The target is a globin from Micrococcales.

Target sequence: MGDAREAAEAASSDSFYAQVGGHETFEKLTREFYARVAEDPDFKALYPEQDLGPAEERLRMFLEQYWGGPTTYSEQRGHPRLRMRHAPFPVDTWARETWLRHMRAAMDTLELSPLHDGIMWDYFDRAAHAMVNRPG

Starting binder: MSKQERFEAAAEEIKLALDFIIMFGGLDADGLREASKEILKEIIRINAKNEEDAEILRRANQKGYQEILKLLQ

The two are predicted to dock like this:
Amino acid sequence: MGDAREAAEAASSDSFYAQVGGHETFEKLTREFYARVAEDPDFKALYPEQDLGPAEERLRMFLEQYWGGPTTYSEQRGHPRLRMRHAPFPVDTWARETWLRHMRAAMDTLELSPLHDGIMWDYFDRAAHAMVNRPG
Amino acid sequence: MSKQERFEAAAEEIKLALDFIIMFGGLDADGLREASKEILKEIIRINAKNEEDAEILRRANQKGYQEILKLLQ
Repeated sequence: MGDAREAAEAASSDSFYAQVGGHETFEKLTREFYARVAEDPDFKALYPEQDLGPAEERLRMFLEQYWGGPTTYSEQRGHPRLRMRHAPFPVDTWARETWLRHMRAAMDTLELSPLHDGIMWDYFDRAAHAMVNRPG
Repeated sequence: MSKQERFEAAAEEIKLALDFIIMFGGLDADGLREASKEILKEIIRINAKNEEDAEILRRANQKGYQEILKLLQ
């Protein structure tokens, strides 16, 4: 009675999302990240909204979908609200490095295996620095 | 690098840049389109020495943008 259902559930756990702990992992990651944002007044000032809850939810859904979890982010159909209304590069070097510092601290709370931590961190680090290191 | 390898590298970089903008604060589809245009202008300004380079970068930018659109629509 349970073997086929259990096998299907185990098959769905083969995604990277499932391997790192699924929803609970990304919920904790984004909670820890935004807790640190809330305690950093200069960085928090970049967020126009007083309540960071919506931003936390959007980030969690994006990351869950990116790593092979639920497609909630794309299914929400409403376009994510922009905090920036300008070109993507008003985000200066300080802001990118501060984002990474808070994300690194949040990642540390997850205590992922070195392999899983390395895969996730490589993505965050590369994304945060994309287009920054181009010669000018 | 070959033309195909330059295309793949540029597409990857553009996708990562758009991903970060989403993670930093989120974008709707209009915001992503504008970000893609600004990224394209900058990458062409920095990297293209001729029209062939510019065409490779335009194709890469379109690919990166379309991949992000799959997440939204």

All structures and binding changes here are computed predictions, not measurements.

## Positions 39 and 72

The first design mutates binder isoleucine 39 to leucine and leucine 72 to serine. The original residues touch target Phe89 and Tyr73, respectively. What is the verdict?

Neutral, by prediction, so the starting binder remains the current lead. Leu39 keeps target Phe89 and adds Met131, Ser72 has no steady partner, and binder Glu12 loses its salt bridge to target Arg126. Gains and losses may cancel.

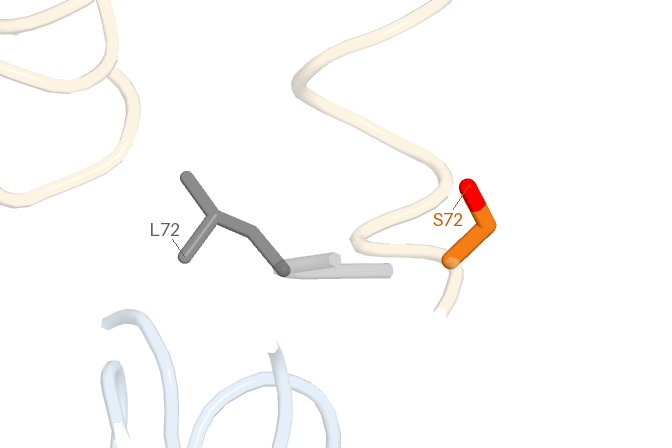
Leucine 72 to serine, with the old binder overlaid on the new pose, the old side chain gray and the new orange; target residues, otherwise blue, are too distant to appear. These views use one predicted model apiece and draw its polar contacts as dashes; the text follows the consensus of the predictions, so the two can differ.

## Positions 13 and 39

Binder Glu13 touches target Met131 and hydrogen-bonds to its backbone, while Ile39 meets target Phe89. What does mutating glutamate 13 to glutamine and isoleucine 39 to tyrosine do to the interaction?

It greatly tightens the predicted interaction, and both mutations pass into the current lead. The binder shifts: Gln13 meets target Ala130, and Tyr39 rests against target Val132, hydrogen-bonding to its backbone. Binder Ala17 gains target Ala130, while Phe20 and Ile21 replace Ile43 against target Met131. The new seating probably helps, though neither mutation can take sole credit.

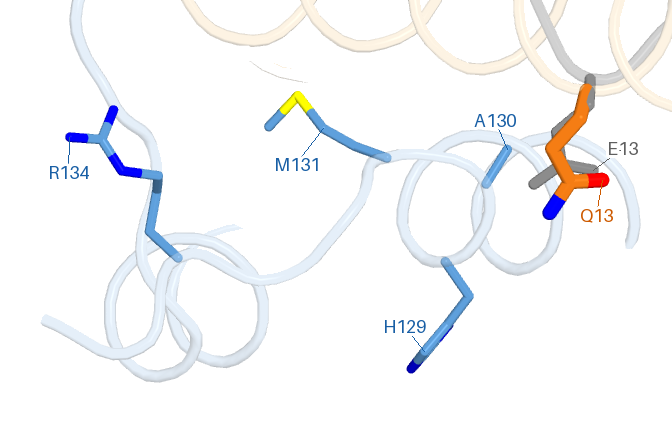
Glutamate 13 to glutamine, near target Ala130, Met131 and Arg134.

## Position 25

Binder Gly25 only grazes target Arg58 and Met84. How does mutating glycine 25 to alanine affect the bound state?

Its modelled stability is essentially unaltered. Ala25 reaches target Ala87, and binder Ile21 and Ala35 gain target Phe89, but these contacts apparently add little. Glycine stays.

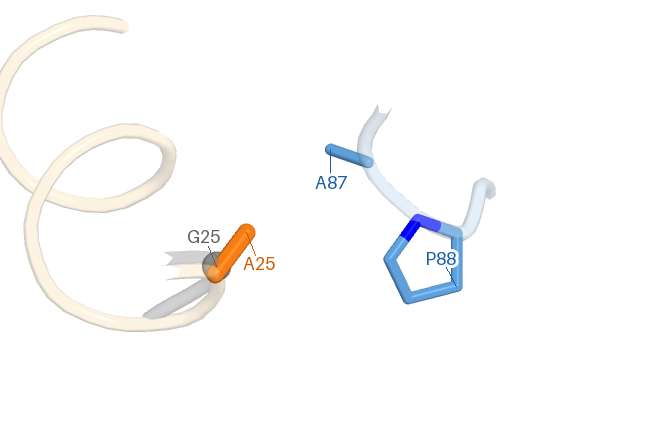
Glycine 25 to alanine, beside target Ala87 and Pro88.

## Positions 13 and 17

Binder Gln13 touches target Ala130, and Ala17 touches target Ala130 and Met131. If you tried glutamine 13 to arginine with alanine 17 to leucine, what would you anticipate?

A steep decline is predicted, and the binder cannot be placed reliably. Larger side chains might crowd this close approach, but there are no dependable contacts to confirm that.

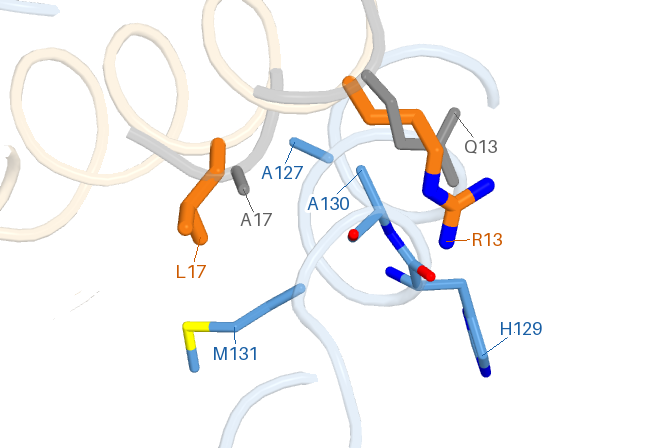
Glutamine 13 to arginine and alanine 17 to leucine, overlaid on the earlier pose near target Ala130 and Met131.

## Positions 20 and 30

Binder Phe20 lies against target Trp99, Ala127, Ala128 and Met131, while binder Asp30 hydrogen-bonds to the backbone of target Gly78. Do phenylalanine 20 to arginine and aspartate 30 to methionine improve complementarity?

No, predicted binding worsens sharply, and no trustworthy arrangement emerges. Putting a charge into a hydrophobic patch is a likely cost, although losing the aspartate's hydrogen bond may contribute.

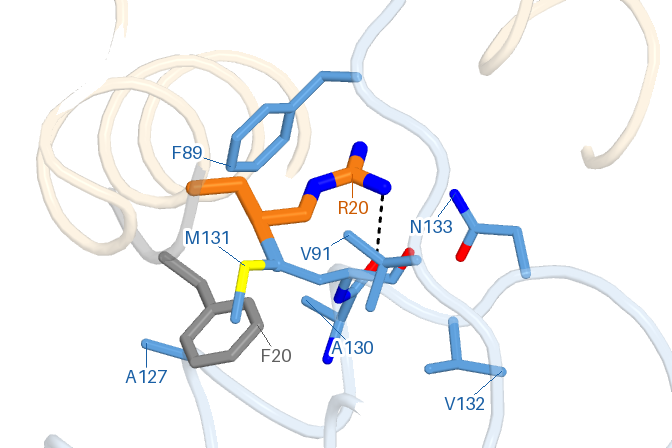
Phenylalanine 20 to arginine, with target Phe89, Val91, Ala127 and Met131.

## Position 42

Binder Glu42 hardly reaches target Arg134. What is the verdict on glutamate 42 to tyrosine?

The prediction is neutral, so glutamate stays. Tyr42 contacts target Phe89, Pro90 and Val132 and hydrogen-bonds to the target backbone at Asn133 and Arg134. The contacts do not explain why this brings no benefit.

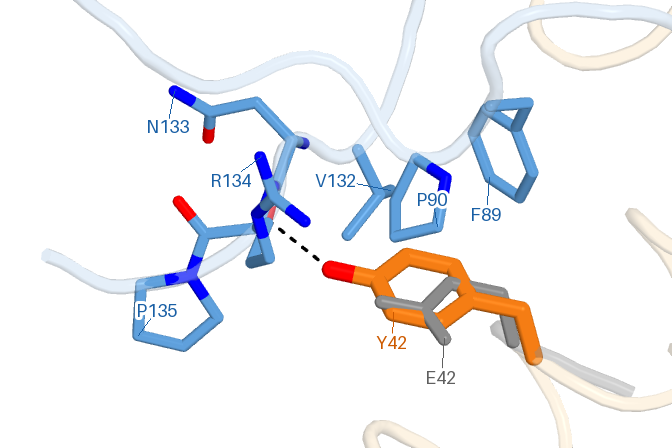
Glutamate 42 to tyrosine, among target Phe89, Pro90, Val132, Asn133 and Arg134.

## Position 23

Binder Met23 sits among target Leu59, Phe62, Trp99, Tyr123 and Phe124. What does methionine 23 to phenylalanine do to the interaction?

It loosens the computed interaction greatly. Phe23 keeps those neighbours and adds target Leu63, Ala127 and a backbone hydrogen bond to Tyr34. However, binder Phe24 loses target Ala95 and its backbone hydrogen bond to target Tyr47. A rigid ring may unsettle its neighbour where flexible methionine adapts.

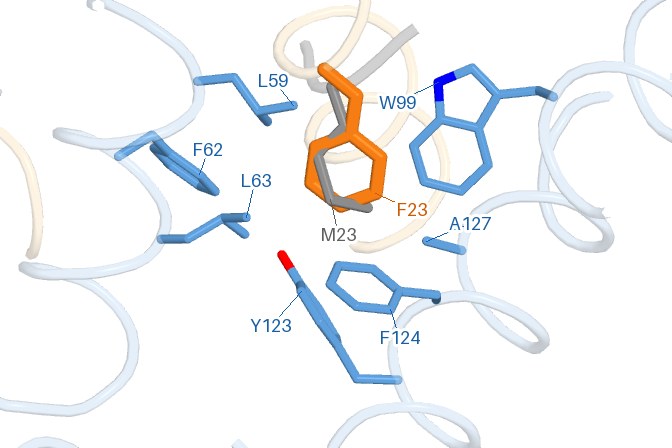
Methionine 23 to phenylalanine, among target Leu59, Phe62, Trp99 and Phe124.

## Positions 13 and 17 again

Recall that binder Gln13 and Ala17 both touch target Ala130, with Ala17 also against target Met131. How would you characterise the bound state after glutamine 13 to alanine and alanine 17 to glutamate?

It is predicted to be strongly destabilised. Ala13 touches target Val132 and Glu17 forms a salt bridge with target Arg96, but binder Phe20 and Ile21 both leave target Met131. The charge pair seemingly cannot repay the lost hydrophobic packing.

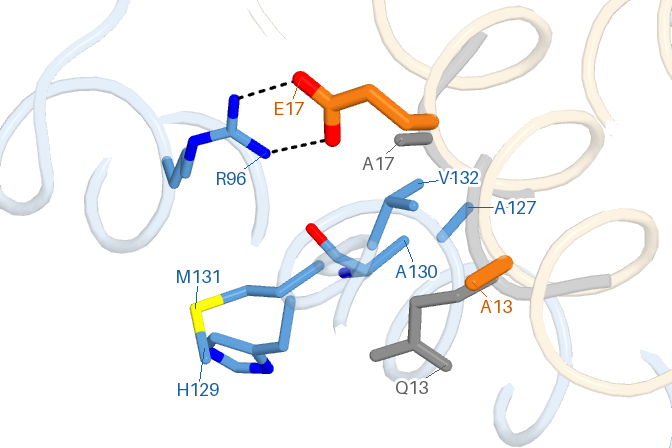
Glutamine 13 to alanine and alanine 17 to glutamate, near target Arg96, Met131 and Val132.

## Position 38

Binder Glu38 has no consistent partner on the target. What would you expect from glutamate 38 to phenylalanine?

Modelled binding falls steeply. Phe38 reaches target Phe89 and Pro90, and binder Leu16 gains target Arg126, while binder Asp28 loses a backbone hydrogen bond to target Tyr73. These changes do not readily account for so large a drop.

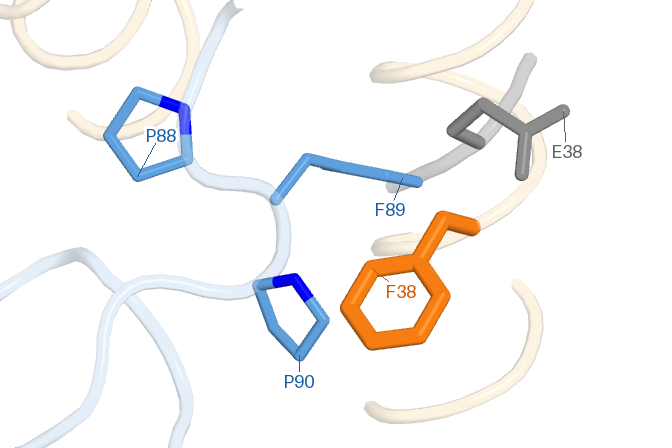
Glutamate 38 to phenylalanine, beside target Pro88, Phe89 and Pro90.

## Position 21

Binder Ile21 leans on target Met131. Does isoleucine 21 to threonine improve the fit?

No, binding is predicted to be much worse. Thr21 only brushes Met131, and binder Ala17 loses that target residue too. A smaller, more polar side chain probably covers the methionine poorly.

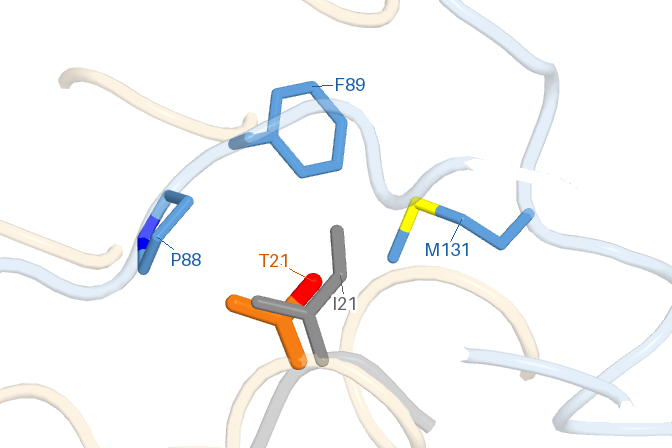
Isoleucine 21 to threonine, near target Pro88, Phe89 and Met131.

## Position 39

Binder Tyr39 contacts target Val132 and hydrogen-bonds to its backbone. What is your verdict on tyrosine 39 to valine?

Strongly detrimental, the prediction says. Val39 contacts target Phe89 instead, and the binder shifts, taking its Ala17 off target Ala130 and its Phe20 and Ile21 off target Met131. This single mutation suggests that tyrosine's reach to Val132 helps seat the binder's neighbouring helix.

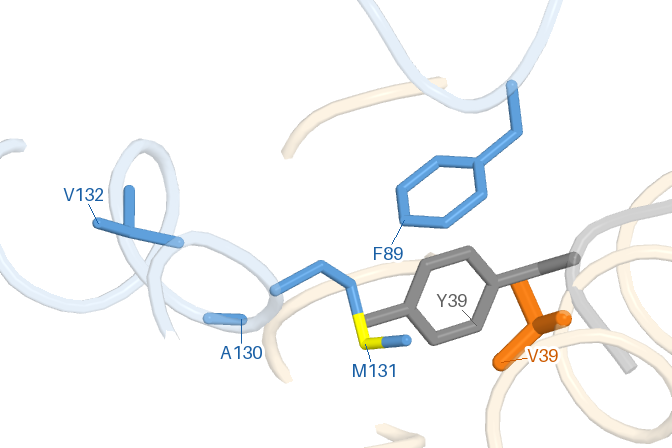
Tyrosine 39 to valine, with target Phe89, Ala130, Met131 and Val132.

## Position 16

Binder Leu16 rests on target Tyr123. Can you say what leucine 16 to isoleucine does to the interaction?

It loosens the predicted interaction. Ile16 trades Tyr123 for target Ala127 and Ala130. The two side chains are equal in size, so shape is the likely cause: isoleucine branches nearer the backbone and may reach the aromatic ring less easily.

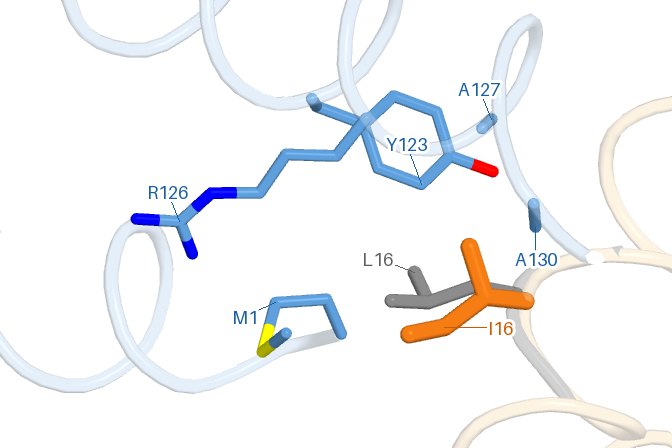
Leucine 16 to isoleucine, near target Tyr123, Arg126, Ala127 and Ala130.

## Position 20

Binder Phe20 occupies the patch formed by target Trp99, Ala127, Ala128 and Met131. What becomes of the bound state with phenylalanine 20 to asparagine?

The modelled complex is severely destabilised, leaving the binder's position uncertain. With no second mutation involved, the likely explanation is that a small polar amide cannot replace a large hydrophobic ring here.

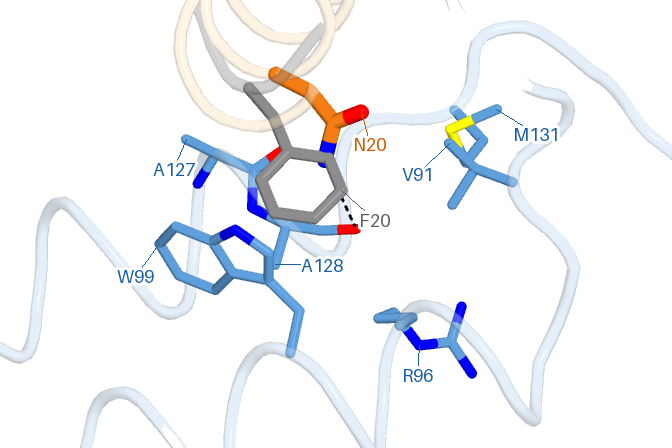
Phenylalanine 20 to asparagine, with target Trp99, Ala127, Ala128 and Met131.

## Position 22

Binder Ile22 touches target Phe62 and Tyr73. If you mutated isoleucine 22 to valine, what outcome would you anticipate?

An improvement is predicted, and this design becomes the current lead, carrying Val22 alongside Gln13 and Tyr39. Val22 keeps only target Phe62, and binder Asp28 and Leu72 lose backbone hydrogen bonds to target Tyr73 and Ser74. The smaller side chain may let the helix settle more comfortably, but the contacts alone do not explain the gain.

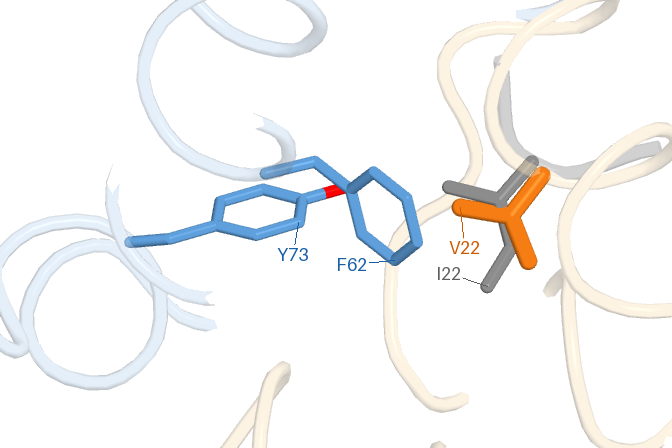
Isoleucine 22 to valine, beside target Phe62 and Tyr73.

## Positions 39 and 42

In the current lead, Tyr39 touches target Phe89 and Val132, and Glu42 forms a salt bridge with target Arg134. Do tyrosine 39 to glutamate and glutamate 42 to glutamine improve complementarity?

No, computed binding is far weaker, with no dependable placement of the binder. The pair removes both an aromatic ring and the charge behind the salt bridge, and either loss could matter.

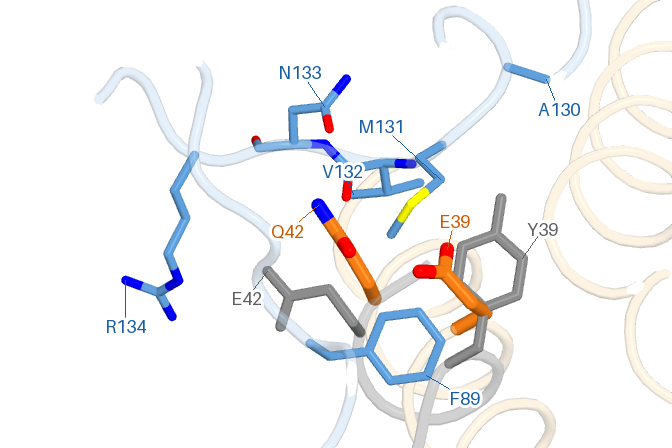
Tyrosine 39 to glutamate and glutamate 42 to glutamine, overlaid on the earlier pose near target Phe89, Val132 and Arg134.

## Positions 19 and 24

Binder Asp19 touches target Phe62 and Tyr123, hydrogen-bonding to the latter. Binder Phe24 nestles among target Phe43, Leu46, Val91, Ala95 and Trp99, with a backbone hydrogen bond to Tyr47. What is the verdict on aspartate 19 to tyrosine with phenylalanine 24 to valine?

Highly detrimental to predicted binding. The binder moves, and Tyr19 adds target Tyr66 and Ala127 but forfeits the hydrogen bond. Val24 reaches only target Phe89 and Trp99. An underfilled pocket is a plausible cause, though the two mutations' effects cannot be separated.

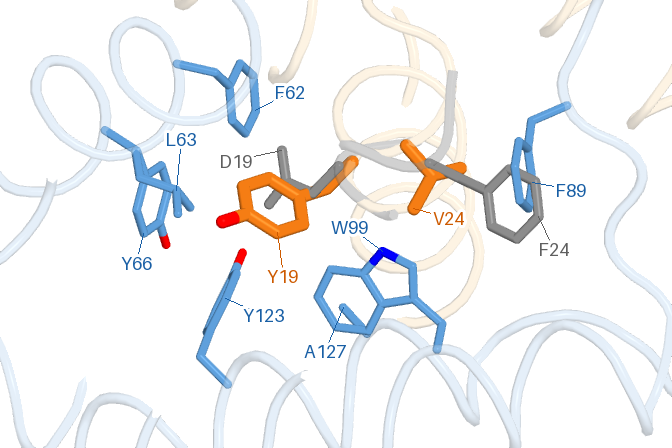
Aspartate 19 to tyrosine and phenylalanine 24 to valine, with target Phe62, Tyr66, Trp99 and Tyr123.

## Positions 20 and 39

Binder Phe20 now contacts target Arg96, Trp99, Ala127, Ala128 and Met131, while binder Tyr39 spans target Phe89 and Val132. What do phenylalanine 20 to leucine and tyrosine 39 to tryptophan do to the interaction?

They are expected to loosen it greatly. Leu20 loses target Arg96 and Trp99, and Trp39 loses target Val132. Hydrophobic character alone seems insufficient without a matching shape.

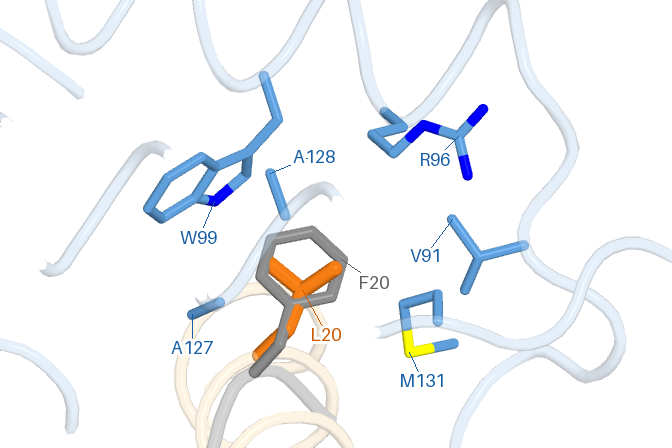
Phenylalanine 20 to leucine, near target Arg96, Trp99, Ala127 and Met131.

## Positions 16 and 38

In the current lead, Leu16 touches target Tyr123 and Ala127, and Glu38 touches target Phe89. How do leucine 16 to asparagine and glutamate 38 to methionine affect the bound state?

It is destabilised in the prediction. Met38 keeps target Phe89, but Asn16 merely skims target Arg126, Ala127 and Ala130. As with isoleucine at position 16, losing target Tyr123 may be the cost, although Met38 could contribute.

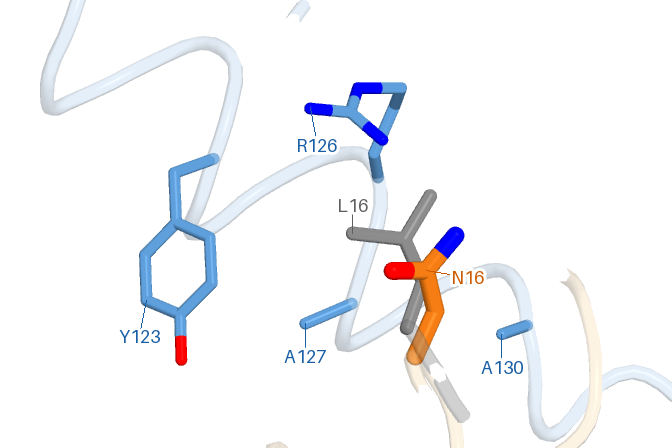
Leucine 16 to asparagine, with target Tyr123, Arg126, Ala127 and Ala130.

## Positions 28 and 39

Binder Asp28, in a loop, makes glancing contact with target Arg58, and binder Tyr39 meets target Phe89 and Val132. What would you anticipate from aspartate 28 to serine with tyrosine 39 to leucine?

A large decline in predicted binding. Ser28 makes a backbone hydrogen bond to target Tyr73, but Leu39 retains only target Phe89. Binder Gln13 also loses its hydrogen bond to the backbone of target Ala130. The lost reach to target Val132 again looks important, though the serine's role is unresolved.

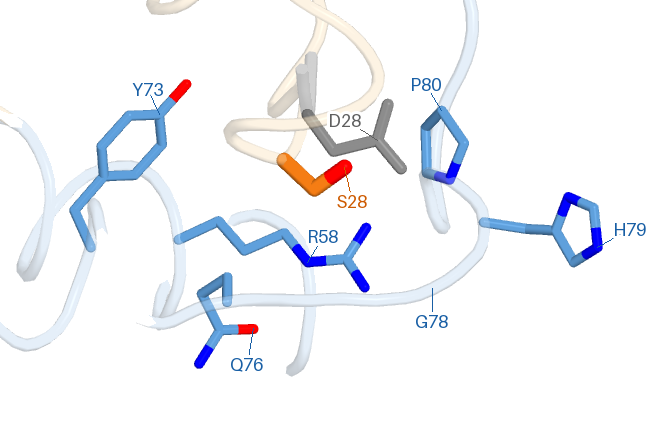
Aspartate 28 to serine, near target Arg58, Tyr73 and Gly78.

## What the predictions favor

The best design overall combines glutamate 13 to glutamine, isoleucine 22 to valine and isoleucine 39 to tyrosine. Its interface is confidently modelled, and its predicted binding is far better than the starting binder's.

Final binder: MSKQERFEAAAEQIKLALDFIVMFGGLDADGLREASKEYLKEIIRINAKNEEDAEILRRANQKGYQEILKLLQ

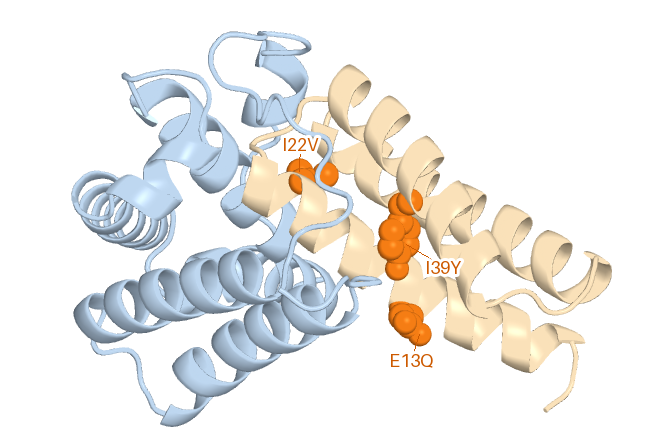
The final complex, with the target pale blue, the binder pale orange and side chains that differ from the start as orange spheres.

The binder's first helix carries most of the interface. The predictions favor phenylalanine at 20 and 24 and flexible methionine at 23, all gathered around target Trp99. They favor leucine at 16 against target Tyr123, hydrophobic isoleucine at 21 against target Met131, and compact valine at 22 against target Phe62. Small Ala17 and hydrogen-bonding Gln13 and Asp19 complete this binder face, though they are tested only in paired mutations.

On the second helix, the predictions favor tyrosine at 39, reaching target Val132, while position 42 tolerates glutamate or tyrosine. They argue against polar replacements at 20 and 21, phenylalanine at 23 or 38, and probably bulk at 17. Above all, they favor side chains that preserve the fit against target Trp99, Met131 and Val132 over those that merely add contacts.